The surface our binder covers is largely greasy: a patch of leucines, methionines and aromatic rings, edged with polar and charged residues that can hold hydrogen bonds or a salt bridge. It belongs to the immunogenic protein MPB70-like isoform X2 from the abalone *Haliotis rubra*. The structures and outcomes I describe are all computed; nothing here has been measured at the bench.

Target sequence: MKTGTWSEIERPQVTLLAPTNAAFSSLPTVYRNNLDKQANFLKSTMMYHILDGIHGPDSLHQNDMLTSLEGHRIHVSMQNGHVHQFNRVSIMNVLHTTNGVIYVLNGVLHLPSSPIV

The binder is a 72-residue miniprotein with three helices.

Starting binder sequence: MKSEFAKIIKEIIDKVLNDDDDDDGGGAKFPKIWIKIFEKIAKLSDKKSKKFLKKMKKDYKKLVEEFKKLNQ

Predicted starting complex, target first:
């Protein structure tokens, strides 16, 4: 079952949209309580911040729509030739890792309130 | 479309959702999931990436403790 040697090469490739501590702290109390108390809301919200695969800043263009693990899409805005916002939430930093990209955001991405179209 | 990492993330989320013993409060479950994700990615990463991920994990751990205090 488990070997004592290296395993099959399947590098996880993921893009994470990680809010700053300030973004988390800025969430209204009711919103934070719902995240703690409503399991499906927490799961869907978390999955909305995760993209399958590597979506580096050089691969993105104005008005790109990226599909999250949750299933809903995220709109990309560019400014002065550089990736600027996801769903009007500003990108504060980009971290390149061996396994993908982490975008640090100044806000929490909110699940779309409308029905899936 | 779904990678093996997506399955790992879903398992992490489910574990946090089922962990009632931690007395999570104040919104702490959300950043707690991020901490576990950073731990998983760090195990698979080179030294420089591990350093960045450890820093992010440390910051989120401070946030979790602050949120838990709000629930006292």
């Amino acid at each position: 079952m488990k070997t004592g040697t290296w395993s099959e090469i399947e590098r996880p490739q993921v893009t994470l949209l990680a809010p700053t501590n300030a973004a988390f702290s800025s969430l209204p109390t009711v919103y934070r309580n719902n995240l703690d108390k409503q399991a499906n809301f927490l799961k869907s919200t978390m999955m909305y911040h995760i993209l399958d695969g590597i979506h580096g800043p050089d691969s993105l263009h104005q008005n790109d729509m990226l599909t999250s693990l949750e299933g809903h899409r995220i709109h990309v805005s560019m400014q002065n030739g550089h990736v600027h916002q996801f769903n009007r939430v500003s990108i504060m930093n980009v971290l390149h890792t061996t396994n993908g990209v982490i975008y640090v955001l100044n806000g929490v991405l909110h699940l779309p309130s409308s029905p899936i179209v | 479309m779904k990678s093996e990492f997506a399955k790992i993330i879903k398992e992490i989320i489910d574990k946090v959702l089922n962990d009632d013993d931690d007395d999570d409060g104040g919104g702490a479950k959300f950043p707690k999931i991020w901490i576990k994700i950073f731990e998983k990615i760090a195990k698979l990463s080179d030294k420089k990436s591990k350093k960045f991920l450890k820093k992010m994990k440390k910051d989120y751990k401070k946030l979790v403790e602050e949120f838990k205090k709000l629930n006292q």

At the outset, binder Trp34 and Phe30, on the middle helix, cover the target's greasy centre around Phe24, Leu42 and Met46. Tyr60, Leu63 and Phe67 on the last helix flank Phe24. On the first helix, Asp14 forms a salt bridge with target Lys43. Each round substitutes three binder residues in the best design so far.

## Round 1: positions 34, 38 and 56

The substitutions are Trp34→Met, Phe38→Tyr and Met56→Asn. Together they are expected to give a much weaker binder, so the starting design stays. Trp34 lies against target Leu16, Leu17, Ala18, Pro19, Phe24, Met46 and His49, while Phe38 and Met56 make only light contact. The variant has no reliable modelled placement, so its new contacts cannot be read. One plausible cause is that methionine lacks the broad aromatic face tryptophan offers this greasy patch.

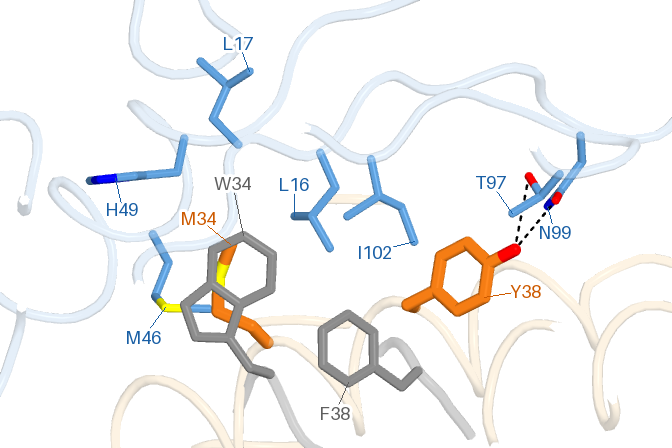
Trp34→Met and Phe38→Tyr, with the old side chains in gray, the new ones in orange and target residues including Leu16, Met46 and His49 in blue. Here and below, any dashes link polar atoms that lie close in one sampled model; some don't hold up in repeat predictions, and the text doesn't count them.

## Round 2: positions 17, 30 and 33

Now come Leu17→Met, Phe30→Lys and Ile33→Val. This variant is predicted to bind far more weakly, and the starting design remains the best design so far. Phe30 sits among target Phe24, Leu35, Leu42, Thr45, Met46 and Val108. Leu17 covers Ala39 and Leu42, and Ile33 meets Leu42 and Met46. Again the model finds no dependable placement. Lysine's charge probably sits badly in Phe30's greasy surroundings, though the other two substitutions may contribute.

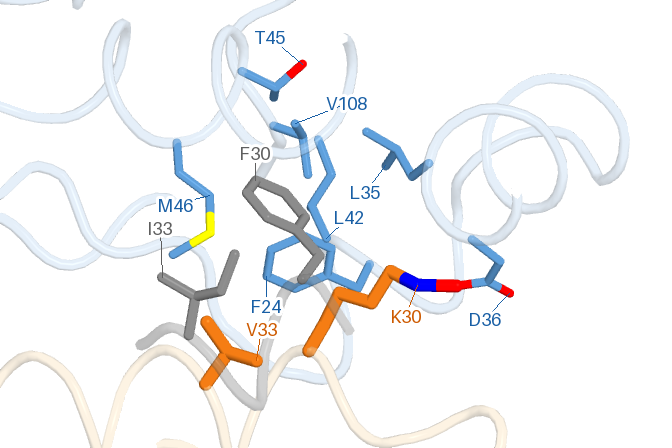
Phe30→Lys and Ile33→Val, shown with target residues including Phe24, Leu42 and Met46.

## Round 3: positions 14, 46 and 49

Here we have Asp14→Glu, Asp46→Glu and Ser49→Asp. The trio is expected to be a much weaker binder and is set aside. Asp14 holds the salt bridge to target Lys43, Ser49 rests on Thr97, and Asp46 only grazes Thr98. Two of these changes keep the charge and merely lengthen the side chain; the third adds a negative charge. With no trustworthy placement for the variant, the contacts don't tell us which change does the damage.

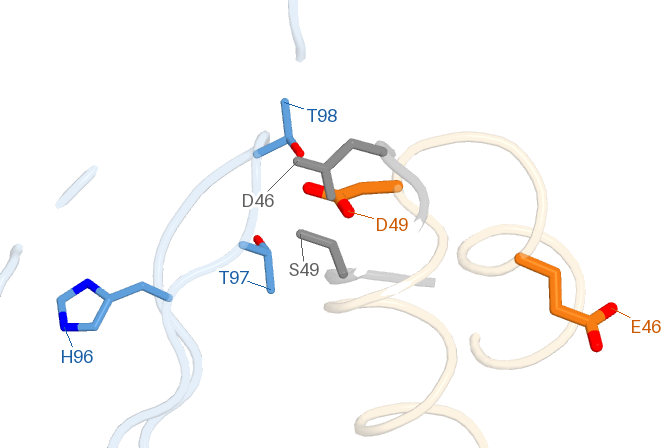
Ser49→Asp and Asp46→Glu, laid onto the earlier design's pose beside target His96, Thr97 and Thr98.

## Round 4: positions 5, 46 and 67

The substitutions are Phe5→Tyr, Asp46→Val and Phe67→Leu. Predicted binding falls a long way, and the starting design is kept. Phe5 covers target Pro12 and Val14 from the first helix. Phe67, near the binder's far end, lies against Phe24, Ser25 and Arg32. No clear placement emerges for the variant. Swapping Phe67 for leucine removes an aromatic ring beside Phe24 and Arg32, which may be part of the loss.

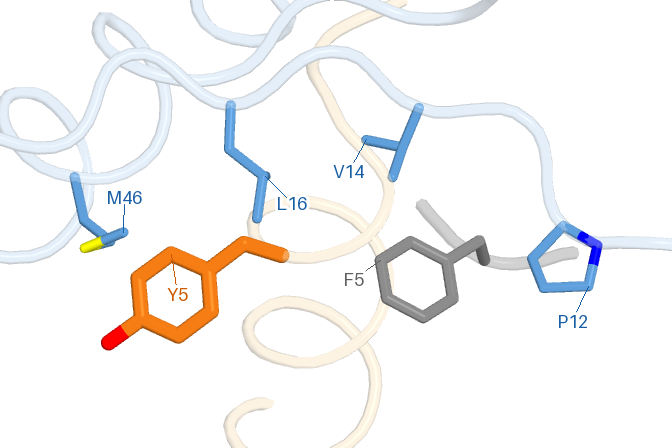
Phe5→Tyr, laid onto the earlier design's pose near target Pro12, Val14, Leu16 and Met46.

## Round 5: positions 27, 41 and 52

This round brings Gly27→Phe, Ile41→Leu and Phe52→Ile. The result is expected to be a stronger binder, and all three are carried forward. Gly27, at the start of the middle helix, offers only a backbone hydrogen bond to target Asp36. Phe27 keeps that bond and adds contact with Leu27, Arg32, Leu35 and Asp36. Leu41 moves from Leu16 to Val14 and Asn99, while Ile52 stays on Leu95. Some neighbouring backbone hydrogen bonds disappear. The likeliest gain is the greasy ring where glycine had no side chain, but the three changes are not separated.

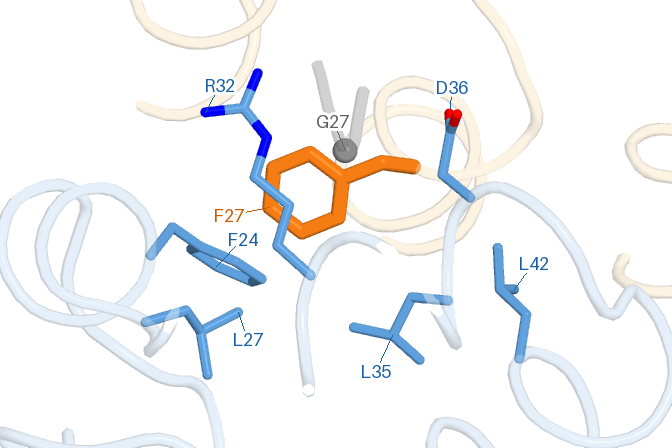
Gly27→Phe, with target residues including Leu27, Arg32, Leu35 and Asp36.

## Round 6: positions 5, 17 and 41

Next are Phe5→Trp, Leu17→Val and Leu41→Phe. Predicted affinity is about level, so the round 5 design stays. Trp5 still covers target Pro12 and Val14, reaches Gln13 and Asn99, and forms hydrogen bonds to the Pro12 backbone and to Asn99. Val17 keeps Leu42 but trades Lys43 for Ala39. Phe41 retains Val14 and Asn99 and adds Leu16. Elsewhere, Phe27 no longer lies against Asp36, and Gly26 loses its backbone bond there. Gains and losses may simply offset each other.

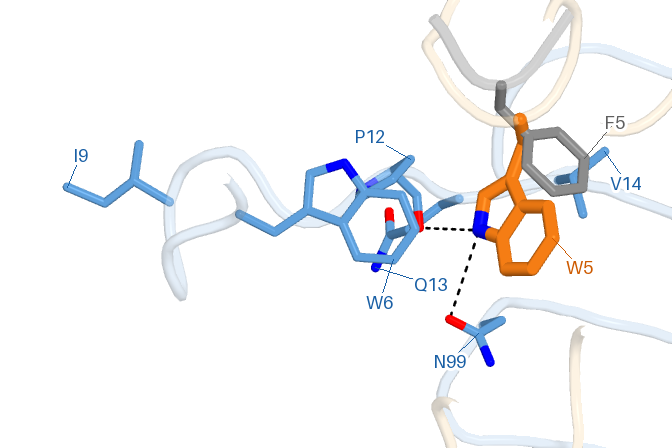
Phe5→Trp, shown with target residues including Pro12, Gln13, Val14 and Asn99.

## Round 7: positions 33, 41 and 63

We turn to Ile33→Leu, Leu41→Ala and Leu63→Arg. This is expected to be a much weaker binder, and none of it is kept. Leu33 still meets target Met46. Ala41, however, gives up Val14 and Asn99 for faint contact with Thr97 and Ile102. On the last helix, Arg63 holds Asn21 but loses Phe24, and nearby Asp59 loses its backbone hydrogen bond to Asn21. A charged arginine is probably a poor replacement for leucine beside Phe24, though Ala41 also leaves contact behind.

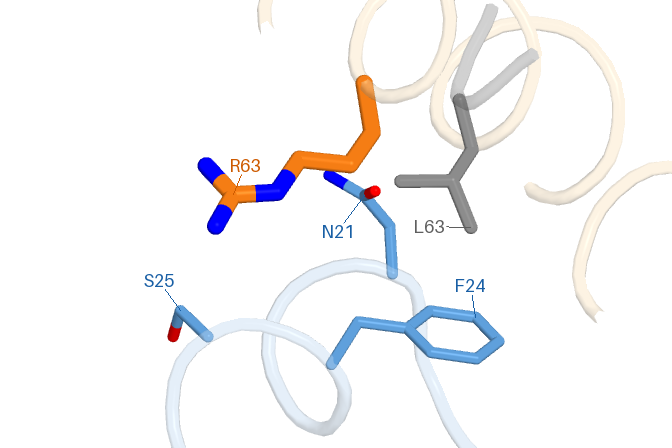
Leu63→Arg, beside target Asn21, Phe24 and Ser25.

## Round 8: positions 1, 2 and 34

The substitutions are Met1→Ser, Lys2→Met and Trp34→Phe. Predicted binding is stronger, and the trio joins Phe27, Leu41 and Ile52 in the best design so far. Phe34 keeps target Leu16, Ala18, Met46 and His49 while giving up Leu17 and Pro19. Met2 leaves Asp52 for Leu69, and Ser1 has no steady contact. Phe30 also reaches His49, and Leu44 gains a backbone hydrogen bond to Asn99. Phenylalanine plausibly works because it stays aromatic and greasy at the centre, but Met2 could matter too.

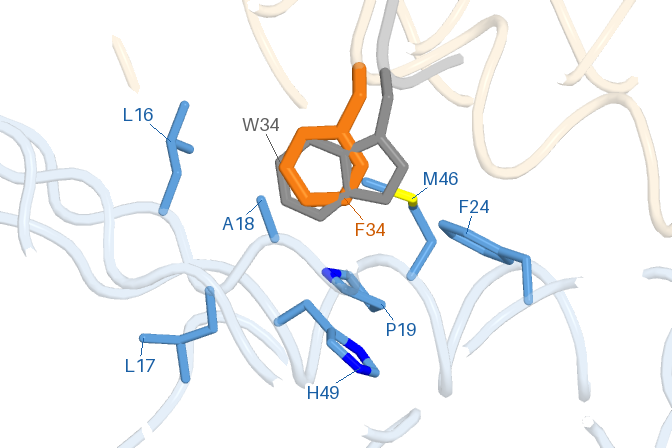
Trp34→Phe, with target residues including Leu16, Ala18, Met46 and His49.

## Round 9: positions 38, 44 and 45

Now Phe38→His, Leu44→Ile and Ser45→Ala. The variant is predicted to be a much weaker binder, so the round 8 design stays. His38 keeps only a light touch on target Leu16. Ile44 still covers Trp6 and Pro12, but its backbone hydrogen bond to Asn99 is gone. So is Ser45's bond to Asn99, and unchanged Asp46 loses its bonds to Thr98. Alanine has no polar side-chain group to replace serine's, which may help explain the loosened loop contacts.

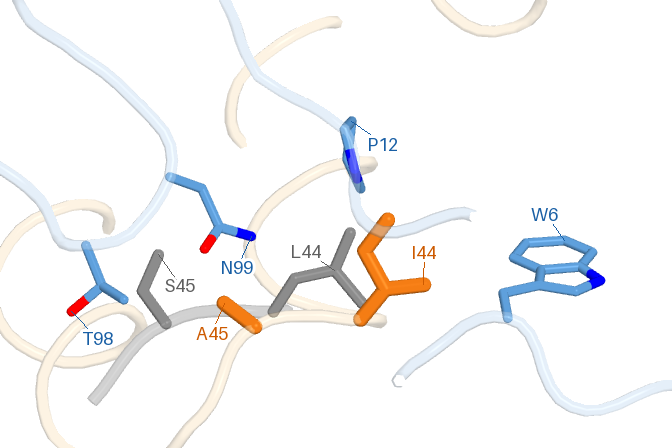
Leu44→Ile and Ser45→Ala, near target Trp6, Pro12, Thr98 and Asn99.

## Round 10: positions 26, 41 and 56

This time the changes are Gly26→Leu, Leu41→Ala and Met56→Pro. Together they are expected to bind far more weakly, and they are dropped. Leu26 looks productive by itself: it meets target Leu35 and Leu42 and keeps its backbone hydrogen bond to Asp36. But Ala41 loses Val14, Pro56 loses Leu95, and the whole binder shifts. The backbone bonds from Leu44 to Asn99 and from Asp46 to Thr98 vanish. Alanine is perhaps too small to replace leucine at 41, though the shift blurs any single cause.

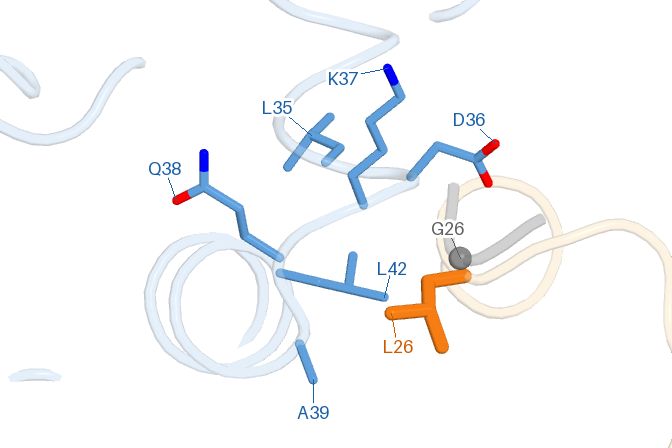
Gly26→Leu, shown with target residues including Leu35, Asp36 and Leu42.

## Round 11: positions 14, 31 and 60

We have Asp14→Glu, Pro31→Ser and Tyr60→Phe. The outcome is a weaker predicted binder, though not drastically so, and the round 8 design is retained. Glu14 keeps the salt bridge with target Lys43. Pro31 had only slight contact with Phe24, and Ser31 has none. Tyr60's side chain hydrogen-bonds to the Pro19 backbone and lies against Phe24; Phe60 loses both and rests on Ala18. The missing hydroxyl is a reasonable suspect, but Phe27 also loses its backbone bond to Asp36.

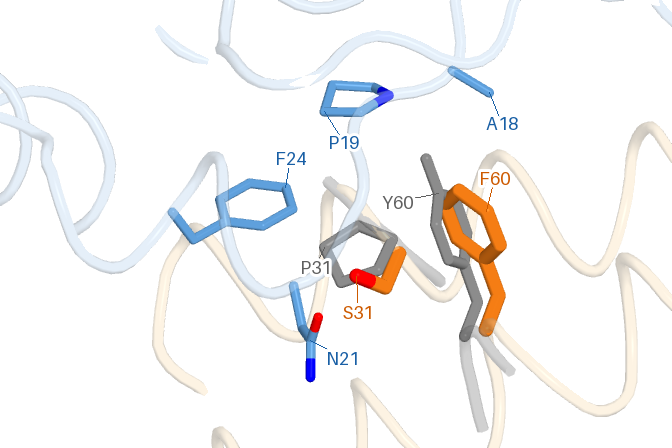
Tyr60→Phe and Pro31→Ser, near target Ala18, Pro19, Asn21 and Phe24.

## Round 12: positions 33, 41 and 46

The next three are Ile33→Lys, Leu41→Lys and Asp46→Leu. They are expected to make a much weaker binder, and the best design so far is unchanged. Ile33 sits on target Met46 and Leu41 on Val14, both greasy neighbours. Asp46 now hydrogen-bonds to Thr98 through both backbone and side chain. The variant's placement is too uncertain to interpret. Two lysines facing greasy residues would plausibly be costly, and leucine cannot supply the aspartate's side-chain bond.

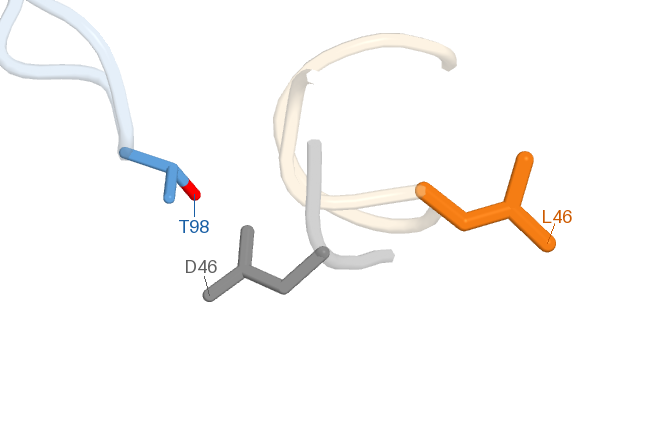
Asp46→Leu, laid onto the earlier design's pose beside target Thr98.

## Round 13: positions 27, 46 and 63

On to Phe27→Ile, Asp46→Tyr and Leu63→Ile. Predicted affinity drops sharply, and the round 8 design stays. Ile27 keeps target Arg32, Leu35 and the backbone hydrogen bond to Asp36, but loses Phe24 and Leu27. Tyr46 has no steady contact, so both bonds to Thr98 go. Ile63 keeps Phe24 and loses Asn21. Isoleucine's smaller, non-aromatic side chain may cover less at 27, but the lost Thr98 bonds are an equally fair suspect.

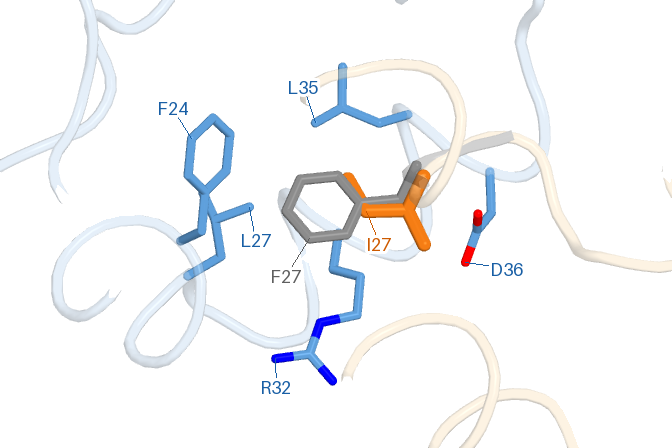
Phe27→Ile, with target residues including Phe24, Leu27, Arg32 and Leu35.

## Round 14: positions 5, 13 and 56

The trio is Phe5→Met, Ile13→Val and Met56→Gly. It is expected to bind about as well as the best design so far, which is therefore kept. Met5 holds target Pro12 and Val14 and adds Gln13. Val13 moves from Lys43 to Met47, while Gly56 gives up Leu95. Leu44 and Ser45 also lose their hydrogen bonds to Asn99. The contacts don't fully explain the even result; methionine is presumably greasy enough to stand in for Phe5.

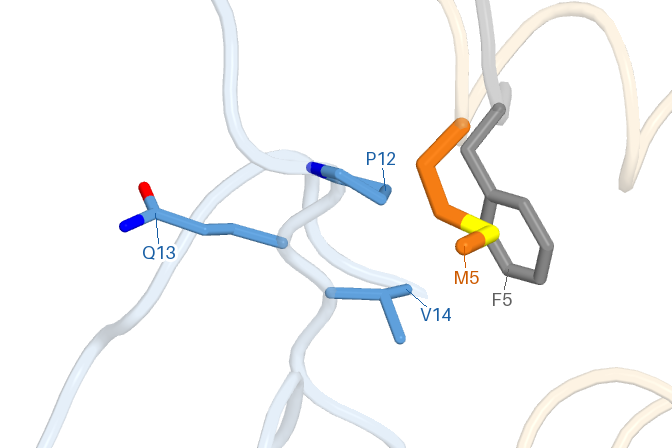
Phe5→Met, beside target Pro12, Gln13 and Val14.

## Round 15: positions 38, 44 and 60

Here are Phe38→Ala, Leu44→Glu and Tyr60→Phe. The combination is predicted to be a far weaker binder and goes no further. Ala38 has only faint contact with target Leu16 and Ile102. Glu44 leaves Trp6 and Pro12, and its backbone bonds to Thr98 instead of Asn99. Phe60 keeps Phe24 this time, but again lacks the side-chain bond to the Pro19 backbone. A charged glutamate probably suits the greasy Trp6 and Pro12 poorly, although all three positions change for the worse.

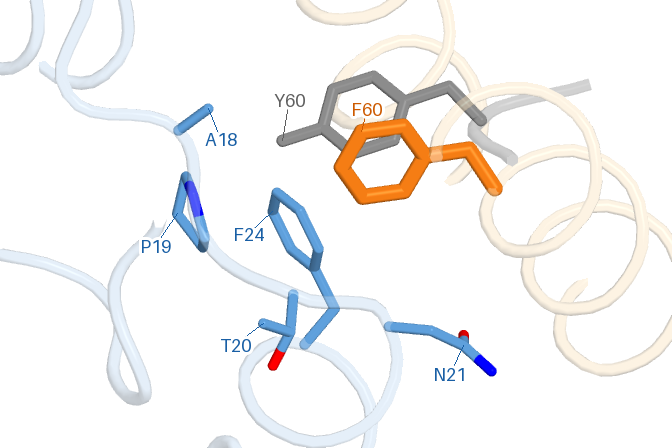
Tyr60→Phe, with target residues including Pro19, Asn21 and Phe24.

## Round 16: positions 30, 34 and 63

The substitutions are Phe30→Ile, Phe34→Ile and Leu63→Ile. Much weaker binding is expected, and the round 8 design remains. Ile30 keeps target Phe24 and Leu42 and gains Leu35, but loses Thr45, Met46, His49 and Val108. Ile34 retains only Met46, giving up Leu16, Ala18 and His49. Ile63 keeps both Asn21 and Phe24. Greasiness is preserved throughout, so the loss of two aromatic rings at the centre is the likelier reason.

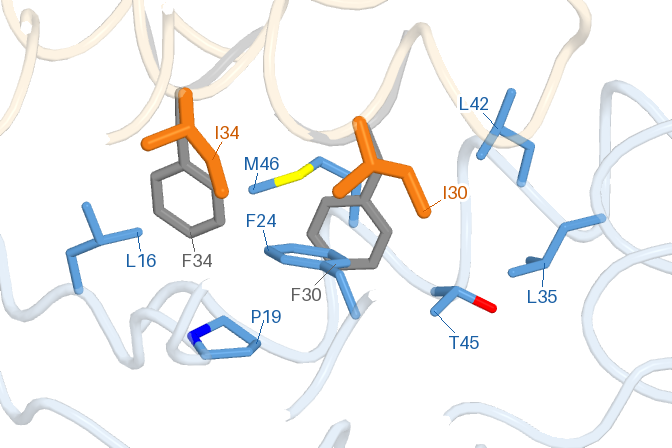
Phe30→Ile and Phe34→Ile, with target residues including Leu16, Phe24, Leu42 and Met46.

## Round 17: positions 41, 59 and 60

Now Leu41→Thr, Asp59→Gln and Tyr60→Glu. The variant is expected to be a much weaker binder, and nothing is carried forward. Thr41 actually gains: it meets target Pro12 and Val14 and hydrogen-bonds to Asn99. Gln59 keeps its backbone bond to Asn21. Glu60, by contrast, has no steady contact, losing Phe24 and the Pro19 backbone. The binder shifts, and Ser3 loses its bonds to Asp52. Replacing an aromatic ring with a charged chain at 60 is a plausible cause.

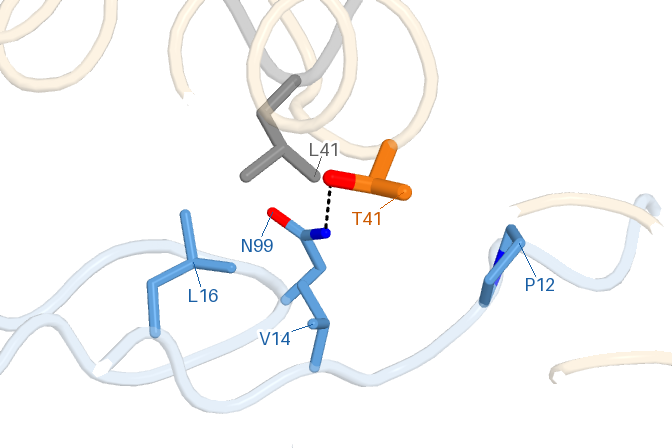
Leu41→Thr, near target Pro12, Val14, Leu16 and Asn99.

## Round 18: positions 3, 31 and 45

The substitutions are Ser3→Thr, Pro31→Tyr and Ser45→Asp. Predicted binding is much weaker, so the round 8 design still stands. Ser3 hydrogen-bonds to target Asp52 through backbone and side chain, Ser45 bonds to Asn99, and Pro31 makes slight contact with Phe24. The variant yields no placement firm enough to read. Threonine keeps serine's hydroxyl, so the contacts alone don't say which of the three is harmful.

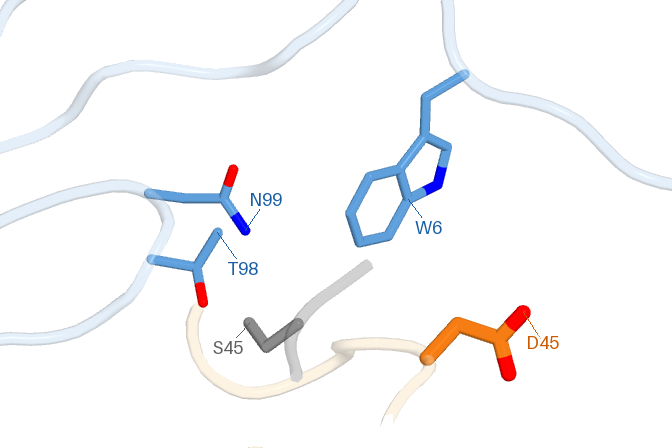
Ser45→Asp, laid onto the earlier design's pose near target Trp6, Thr98 and Asn99.

## Where the design ends up

The overall best is the round 8 design, carrying Ser1, Met2, Phe27, Phe34, Leu41 and Ile52. It is expected to be a far stronger binder than the starting design.

Final binder sequence: SMSEFAKIIKEIIDKVLNDDDDDDGGFAKFPKIFIKIFEKLAKLSDKKSKKILKKMKKDYKKLVEEFKKLNQ

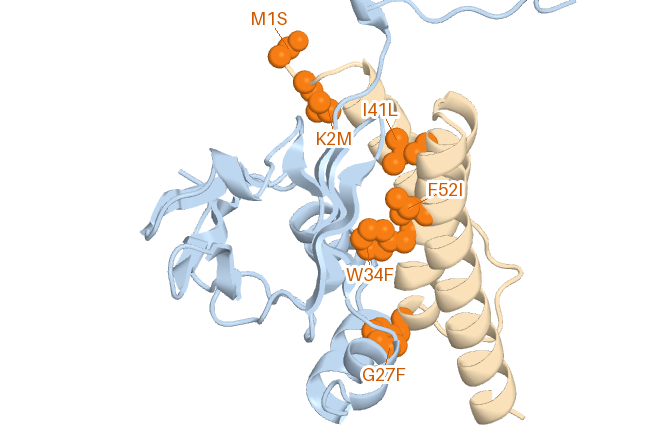
The whole final complex, with the target in pale blue, the binder in pale orange and the side chains that differ from the start as orange spheres.

## What this target wants from a binder

The predictions favor aromatic side chains at the greasy centre. Phe30 and Phe34 cover target residues around Leu16, Phe24, Leu42 and Met46, and every variant with a non-aromatic residue at either position is predicted to do much worse. Phe27 extends that cover to Leu27 and Leu35. Position 5 is more forgiving: tryptophan and methionine both appear in variants that come out level.

Around the centre, greasy residues are the safer choice. Leu41 faces Val14, Leu44 faces Trp6 and Pro12, and Leu63 faces Phe24. Charge at any of these coincides with large predicted losses, as does alanine at 41.

At the edges, polar partners seem worth keeping: Asp14 with Lys43, Ser3 with Asp52, Ser45 with Asn99, Asp46 with Thr98, and Tyr60 with the Pro19 backbone. Every variant altering one of these is predicted to be weaker, even when the replacement is similar.

Because substitutions always came in threes, these are leads rather than proofs. The model's advice is to keep the centre aromatic, its surroundings greasy and the polar rim intact, and to avoid placing charge against the greasy patch.